# Shaping a nanobody against ribonuclease VapC

The target is ribonuclease VapC from Myxococcota, or possibly one domain of it.

Target sequence: MSYLLDTCVVSEPTKPRPSAAVLAWLRSVDPDALHVSVITIGELERGIERLPDGARRRALRGWLEQLRGEATSRLLPVTDAVATEWGRLMAAAERRGAVLPVMDALIGATAIVHGLTVVTRNTSDIGRTGAAMLDPWHGA

The site of interest is mostly helical. It offers nonpolar side chains, including P13, L23, L26, A59, W63 and L67, alongside polar T14 and Q66 and charged R27, R58, E65 and E70.

The binder is a 116-residue nanobody that begins without a reliably predicted position on the target.

Starting sequence: QVQLQESGGGLVQAGGSLRLSCAASGNLFLIYYMGWYRQAPGKEREFVAGIAGSDTKYADSVKGRFTISRDNAKNTVYLQMNSLKPEDTAVYYCAAGLSSYDFDYWGQGTQVTVSS

This is the structural model for those sequences.
Amino acid sequence: MSYLLDTCVVSEPTKPRPSAAVLAWLRSVDPDALHVSVITIGELERGIERLPDGARRRALRGWLEQLRGEATSRLLPVTDAVATEWGRLMAAAERRGAVLPVMDALIGATAIVHGLTVVTRNTSDIGRTGAAMLDPWHGA
Amino acid sequence: QVQLQESGGGLVQAGGSLRLSCAASGNLFLIYYMGWYRQAPGKEREFVAGIAGSDTKYADSVKGRFTISRDNAKNTVYLQMNSLKPEDTAVYYCAAGLSSYDFDYWGQGTQVTVSS
């Protein structure tokens, strides 16, 4: 079983009091089965850049640099195949009159193309893509 | 999985300095925390210093004397130990994990002996 980690899961270990359930789940999975989208890297970068200068921002900057260095083969780009699937998902949502946020659609498209399960707390928006999902805050 | 190798231990006179290194290898994805613990003969293993991202924490007994640092390019954590005391004599272990609250990986340890 292989997984695509959403931003909320990737960042959970950095919090002052991370969810025990999320940490237990991350510990239970083969690290080689864990993947991250370049979209998630971009969201993390944006979040860090919005912080004021200080110790927290510097700590997260170092953490993200370490993550990027370790994520090489597990870092998934937005390829032609992913962009094509994204276009299909967006058009299908529009035909239904549904709102599907662009970034969630890119995550869902990445998961569909690579046959991955999206690990996220945001099951509502990702669920609209039809991607398989897992919420580690409520699973064990 | 994750392998940790300590180096830099040895015999030093009281008041001297040593620098320990812990090189991490293997699948380091999401390994956020690294730290140092020590165990003196007849005592329980105790926390010495930890680093998570850029955040550092020290045991009270070593504050001001020991400094932890990390080289992310080499996946190596260092413990600079200054003003060493005989009480610092112990086997020093490197530890790693997802956070300072959730870690499973340990090195085999390196002996530090401080003579009076």

Residues are numbered sequentially along each chain, without an antibody numbering scheme, and CDR1 to CDR3 are the binder's variable loops. All structures and outcomes here are computed, and none is confirmed by experiment. Each trial changes the incumbent, meaning the best design so far, and is judged against it.

## 1. I31P/L98V

Set against the incumbent, the I31P/L98V variant is predicted to bind more weakly. Proline restricts the CDR1 backbone, while valine shortens a CDR3 side chain. Neither design docks reliably, so contacts cannot explain the result. Both changes are dropped.

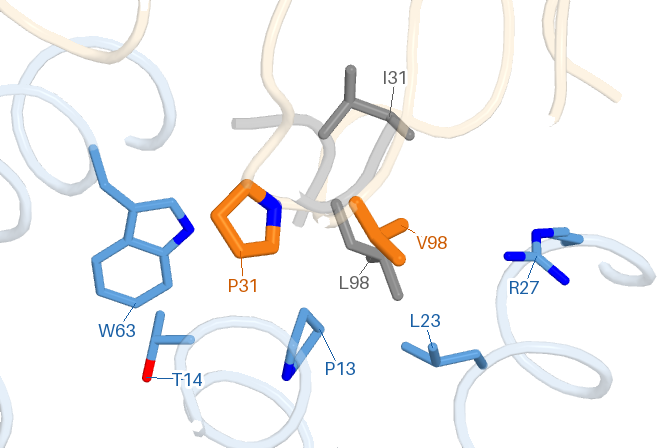
I31P/L98V, with the old binder overlaid on the new pose, shows old side chains in gray, new ones in orange and target P13, T14, L23, R27 and W63 in blue. Each close-up shows one of several predicted models, with close polar atoms joined by dashes; a bond that most other predictions lack is treated as absent in the text.

## 2. S54T

S54T, applied to CDR2, yields a looser binder in the prediction. Threonine keeps the hydroxyl and adds a methyl group, but placement is uncertain before and after, leaving no structural explanation. Serine stays.

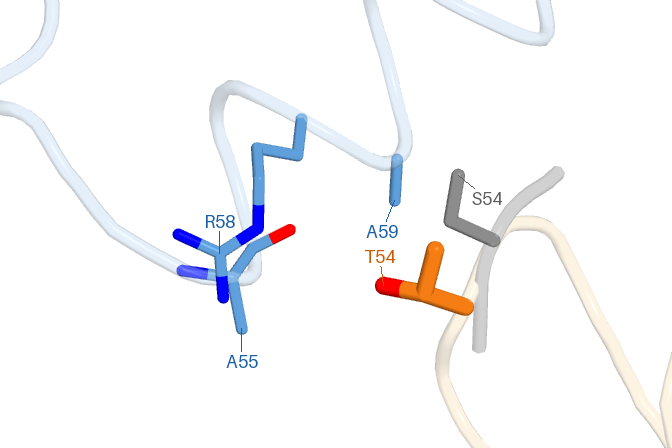
S54T is shown with target A55, R58 and A59.

## 3. G53F

In the G53F variant, the modelled association with the target is stronger than in the incumbent. A credible pose emerges, with the new CDR2 ring resting against target T14, L60 and W63. Glycine has no side chain to offer this largely nonpolar patch, so phenylalanine plausibly supplies an anchor. G53F is carried forward.

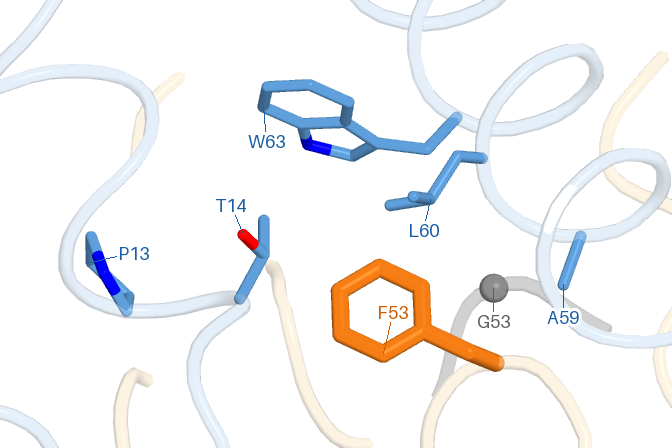
G53F is shown with target T14, L60 and W63.

## 4. F53W/D104Q

The binder receives F53W/D104Q, and the computed outcome is a decline in binding. In the incumbent, F53 covers target T14, L60 and W63, and D104 in CDR3 forms a salt bridge with target R27. The variant cannot be placed with confidence. The larger ring, the lost charge or both may be responsible, and neither change is kept.

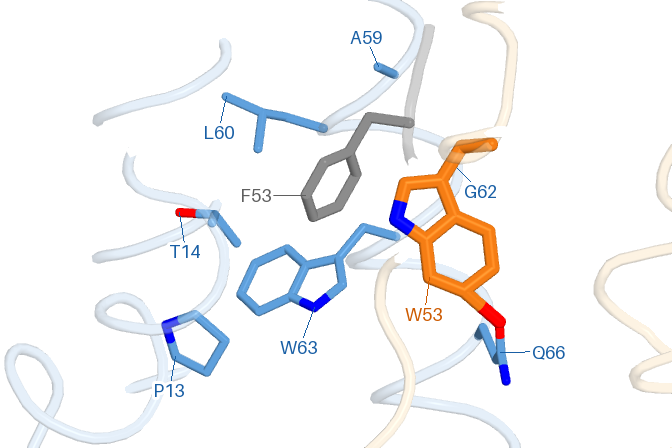
F53W appears with target T14, L60, W63 and Q66.

## 5. L28I/F29L

L28I/F29L is expected to leave the nanobody better able to bind. In CDR1, binder L28 lies against target E70; isoleucine keeps that contact, adds target Q66 and L67, and hydrogen-bonds to Q66 through its backbone. Binder F29 packs against target L34, V36, L67 and A71, whereas leucine only grazes L5, V10, P13, L26 and L67.

The pose also shifts. Binder N27 trades a hydrogen bond with target D32 for one with the backbone of L26, and binder L30 moves from target L34 to R27. Binder F53 gains target G62, while binder Y32 loses its bond to the target V10 backbone. The benefit may come from reseating the whole loop, and both changes are kept.

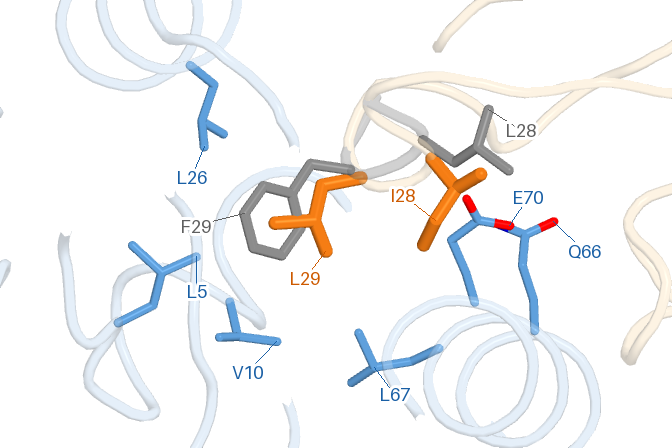
L28I/F29L, with the old binder overlaid on the new pose, appears with target L26, Q66, L67 and E70.

## 6. Y32I/F53G

Compared with the incumbent, Y32I/F53G is predicted to bind more tightly. In CDR1, binder Y32 only brushes target R56 and A59, but isoleucine settles onto T14, A59 and W63. In CDR2, removing the ring gives up packing against target G62, W63 and Q66, leaving glycine with faint contacts. Binder L29 gains a backbone hydrogen bond to target W63 and packing against L67, and binder A52 meets target A59.

Binder I32 seems to inherit the anchoring role near target T14 and W63 that the ring first filled, although the two changes are not tested apart. Both are carried forward.

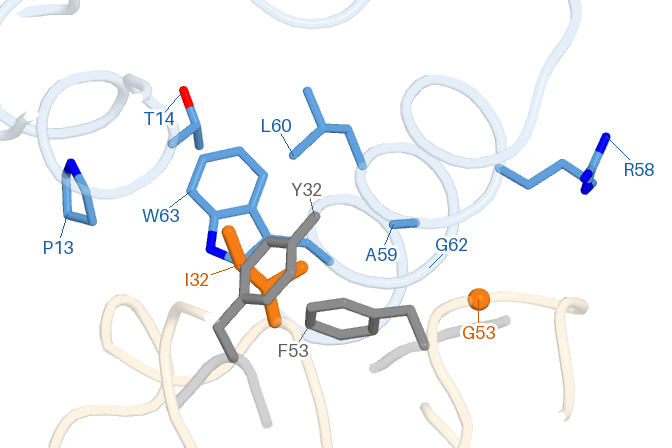
Y32I/F53G is shown with target T14, A59, G62 and W63.

## 7. A52W

Applying A52W to CDR2 yields a much looser predicted binder. Alanine and tryptophan both contact target A59, but binder I32 loses its own contact there. The bulky ring probably crowds the loops without finding a new partner. Alanine stays.

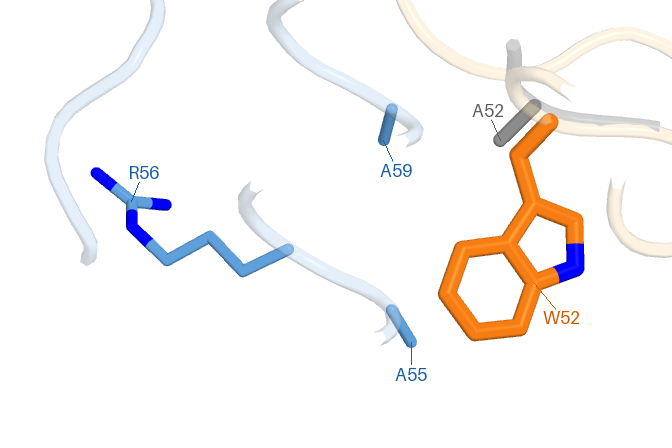
A52W is shown with target A55, R56 and A59.

## 8. L29H

With L29H in CDR1, the computed hold on the target is weaker than the incumbent's. The backbone bond to target W63 survives, but the side chain's packing moves from target L67 to L26, and binder L30 picks up target P13. Polar histidine likely suits these hydrophobic surroundings less well than leucine, which is retained.

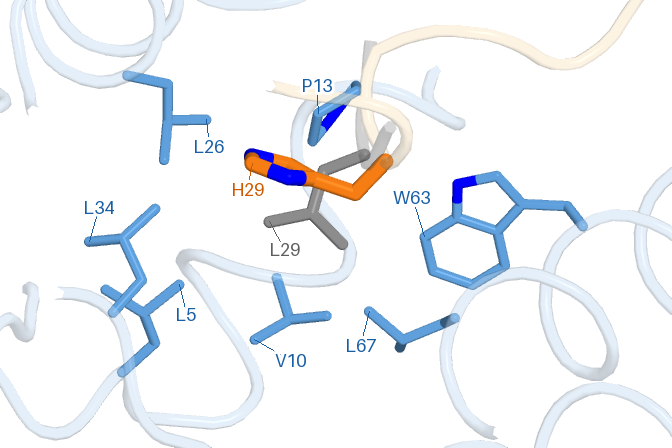
L29H appears among target L26, W63 and L67.

## 9. I32V

The change is I32V, in CDR1, and predicted binding declines. Valine still reaches target A59 and W63 but loses T14. Binder L30 gains target P13, apparently without making up the difference. Isoleucine's extra carbon seems necessary to span the patch, and the incumbent stands.

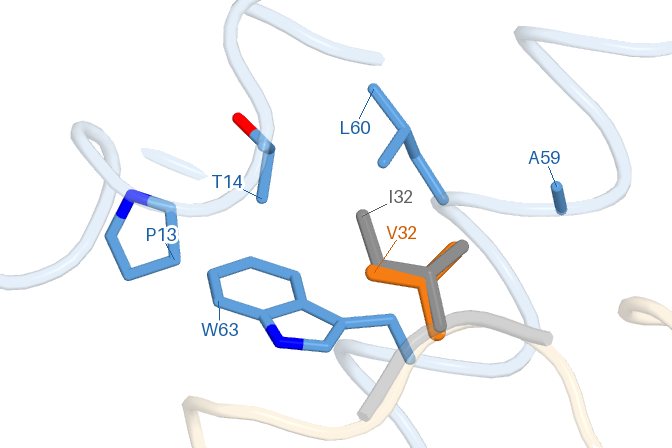
I32V is shown with target T14, A59 and W63.

## 10. N27R

N27R is expected to leave the nanobody less able to bind. The CDR1 asparagine hydrogen-bonds to the backbone of target L26. Arginine extends this to the backbones of target R27 and V29 and lies against target R27 and P31, while binder R70 engages target G62.

However, binder L30 loses its packing against target R27, and binder Y105 loses its hydrogen bond to the same residue. Those losses, or the closeness of two positive charges, may outweigh the new contacts. Asparagine stays.

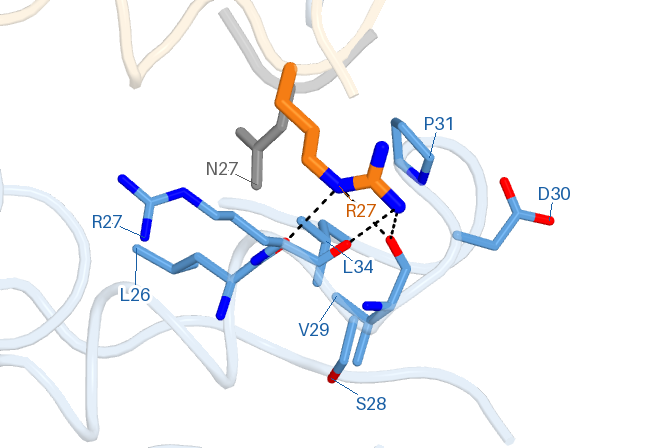
Binder N27R is shown with target L26, R27, V29 and P31.

## 11. D55N

Relative to the incumbent, the D55N variant binds more tightly in the model. The CDR2 aspartate touches target A55 and forms a salt bridge with R58. Asparagine packs against both, hydrogen-bonding to target R58 and to the backbone of A55. Unlike a carboxylate, its amide can donate a hydrogen bond to a backbone carbonyl, which may more than repay the lost charge pairing. Binder Y105 loses its bond to target R27, but D55N is carried forward.

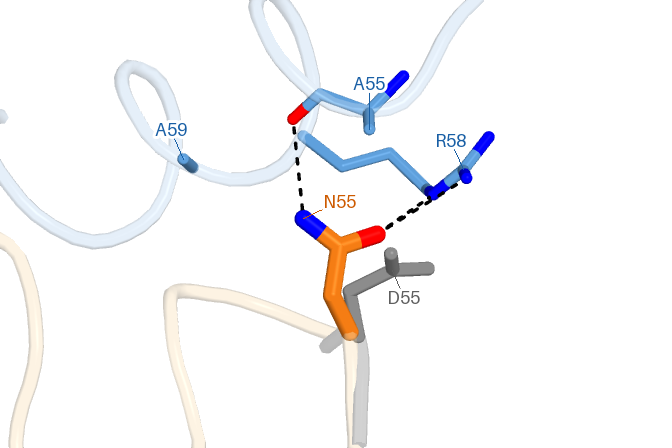
D55N appears with target A55, R58 and A59.

## 12. L29I/I31F

L29I/I31F, introduced into CDR1, yields a far looser binder by prediction. Binder I29 keeps the backbone bond to target W63 and the contact with L67, adding packing against V10, L26 and W63. Binder Y105 also regains target R27. Yet the backbone bond from binder I31 to target Q66 disappears, and phenylalanine only skims W63 and Q66. That loss is a plausible cause, though neither change is isolated. Both are discarded.

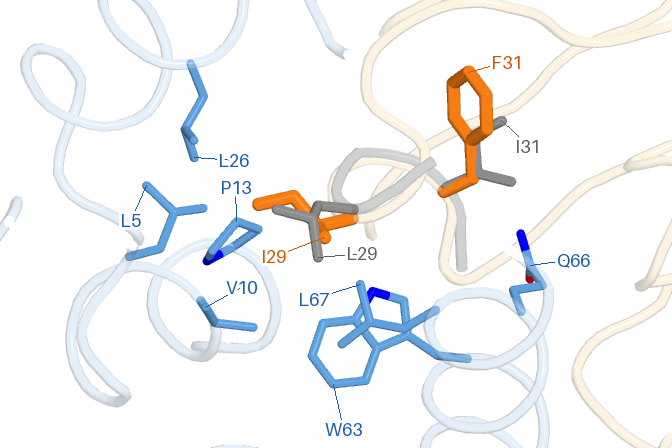
L29I/I31F is shown with target V10, L26, W63, Q66 and L67.

## 13. N27Q/I31P

In the N27Q/I31P variant, modelled binding is far weaker than in the incumbent. Beforehand, binder N27 bonds to the target L26 backbone, and the backbone of binder I31 bonds to target Q66. Afterwards there is no dependable pose. Glutamine lengthens the side chain, and proline removes a backbone NH, so either could unsettle CDR1. Neither is kept.

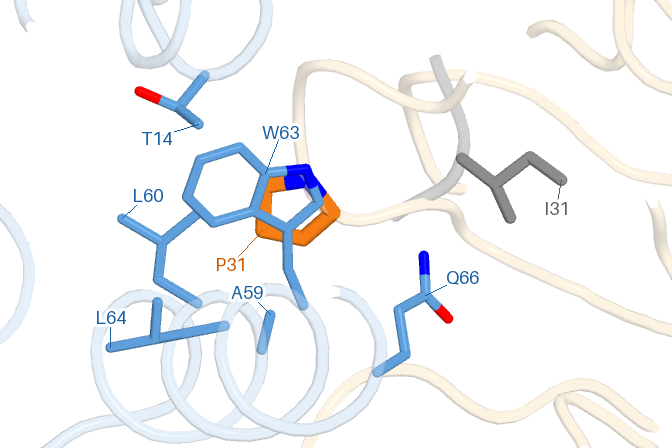
I31P, with the variant overlaid on the earlier design's pose, appears with target T14, W63 and Q66.

## 14. I32P/N55W

The binder takes on I32P/N55W, and the computed result is a steep decline, with no trustworthy placement. Proline replaces the CDR1 side chain that covers target T14, A59 and W63. Tryptophan replaces the CDR2 amide that bonds to target A55 and R58. Disturbing both loops may leave too little to hold the pose, and the incumbent stands.

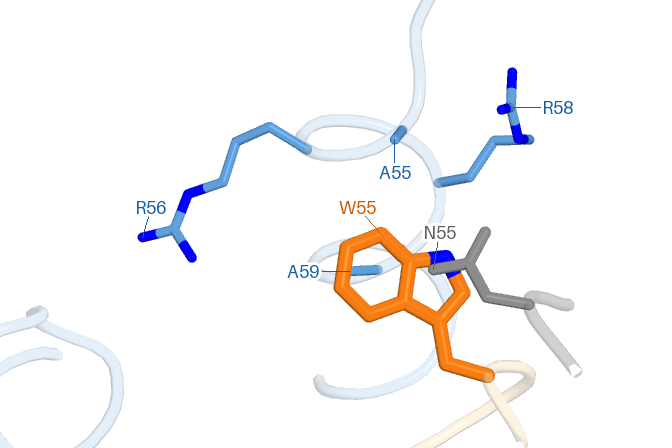
N55W is shown with target A55, R56, R58 and A59.

## 15. S54L

S54L is expected to leave the nanobody much less able to bind. The CDR2 serine hardly meets target R58, whereas leucine packs against it and forms a backbone-to-backbone hydrogen bond. Meanwhile, binder A52 loses target A59. The loop may be pulled out of position, but the contacts do not account for so large a drop. Serine stays.

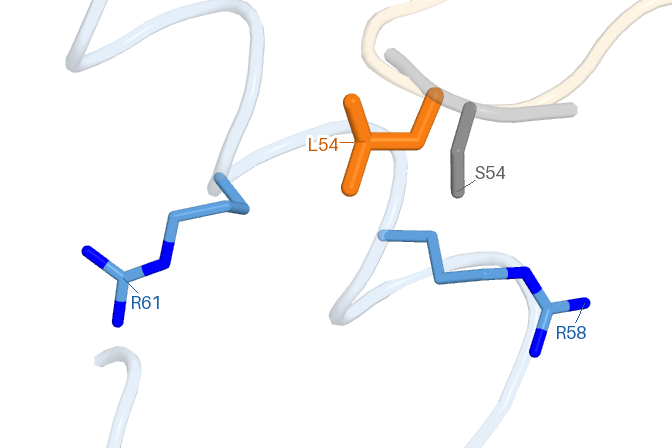
S54L appears with target R58 and R61.

## 16. I32V/Y33V

Against the incumbent, I32V/Y33V is predicted to bind far more weakly. In CDR1, the packing of binder I32 against target T14, A59 and W63 fades to glancing contact with T14 and W63. Binder position 33 loses its light touch on target A59. I32V alone costs less in an earlier background, suggesting that Y33 may help support the loop. Both changes are dropped.

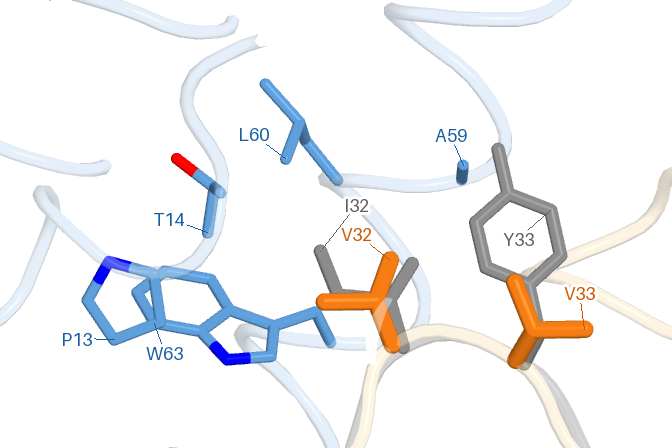
I32V/Y33V is shown with target T14, A59 and W63.

## The best design and what the target favors

The best design comes from trial 11 and is predicted to bind far better than the start. It carries L28I/F29L/Y32I/D55N, with position 53 back at glycine, and its interface is modelled with confidence.

Final sequence: QVQLQESGGGLVQAGGSLRLSCAASGNILLIIYMGWYRQAPGKEREFVAGIAGSNTKYADSVKGRFTISRDNAKNTVYLQMNSLKPEDTAVYYCAAGLSSYDFDYWGQGTQVTVSS

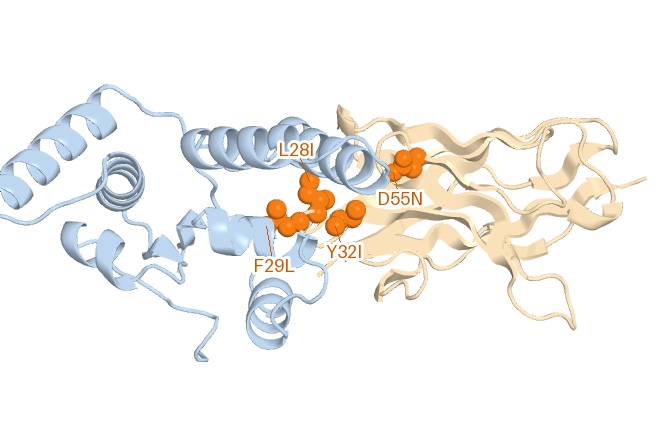
The final complex shows the target in pale blue, the binder in pale orange and the side chains that differ from the start as orange spheres.

The predictions favor an interface led by aliphatic side chains in CDR1. Binder I32 spans target T14, A59 and W63, binder L29 meets target L67, and binder I28 and L30 lie against target Q66 and E70, and L26 and R27, respectively. The loop's backbone hydrogen-bonds to target W63 and Q66, while the short amide of binder N27 reaches the target L26 backbone.

In CDR2, they favor small residues at positions 52 to 54 once I32 is present, and a neutral amide at 55 for target A55 and R58. In CDR3, nonpolar L98 covers target P13 and L23, and acidic D104 pairs with target R27, although neither is changed alone. The binder's framework adds hydrogen bonds from R70 to target Q66 and from N72 to target E65.

In the binder, the predictions disfavor bulk at 52 or 54, arginine at 27, histidine at 29 and the shorter valine at 32. With less certainty, because the changes come in pairs, they also argue against proline at 31 or 32, large aromatic rings at 31 or 55, and giving up Y33.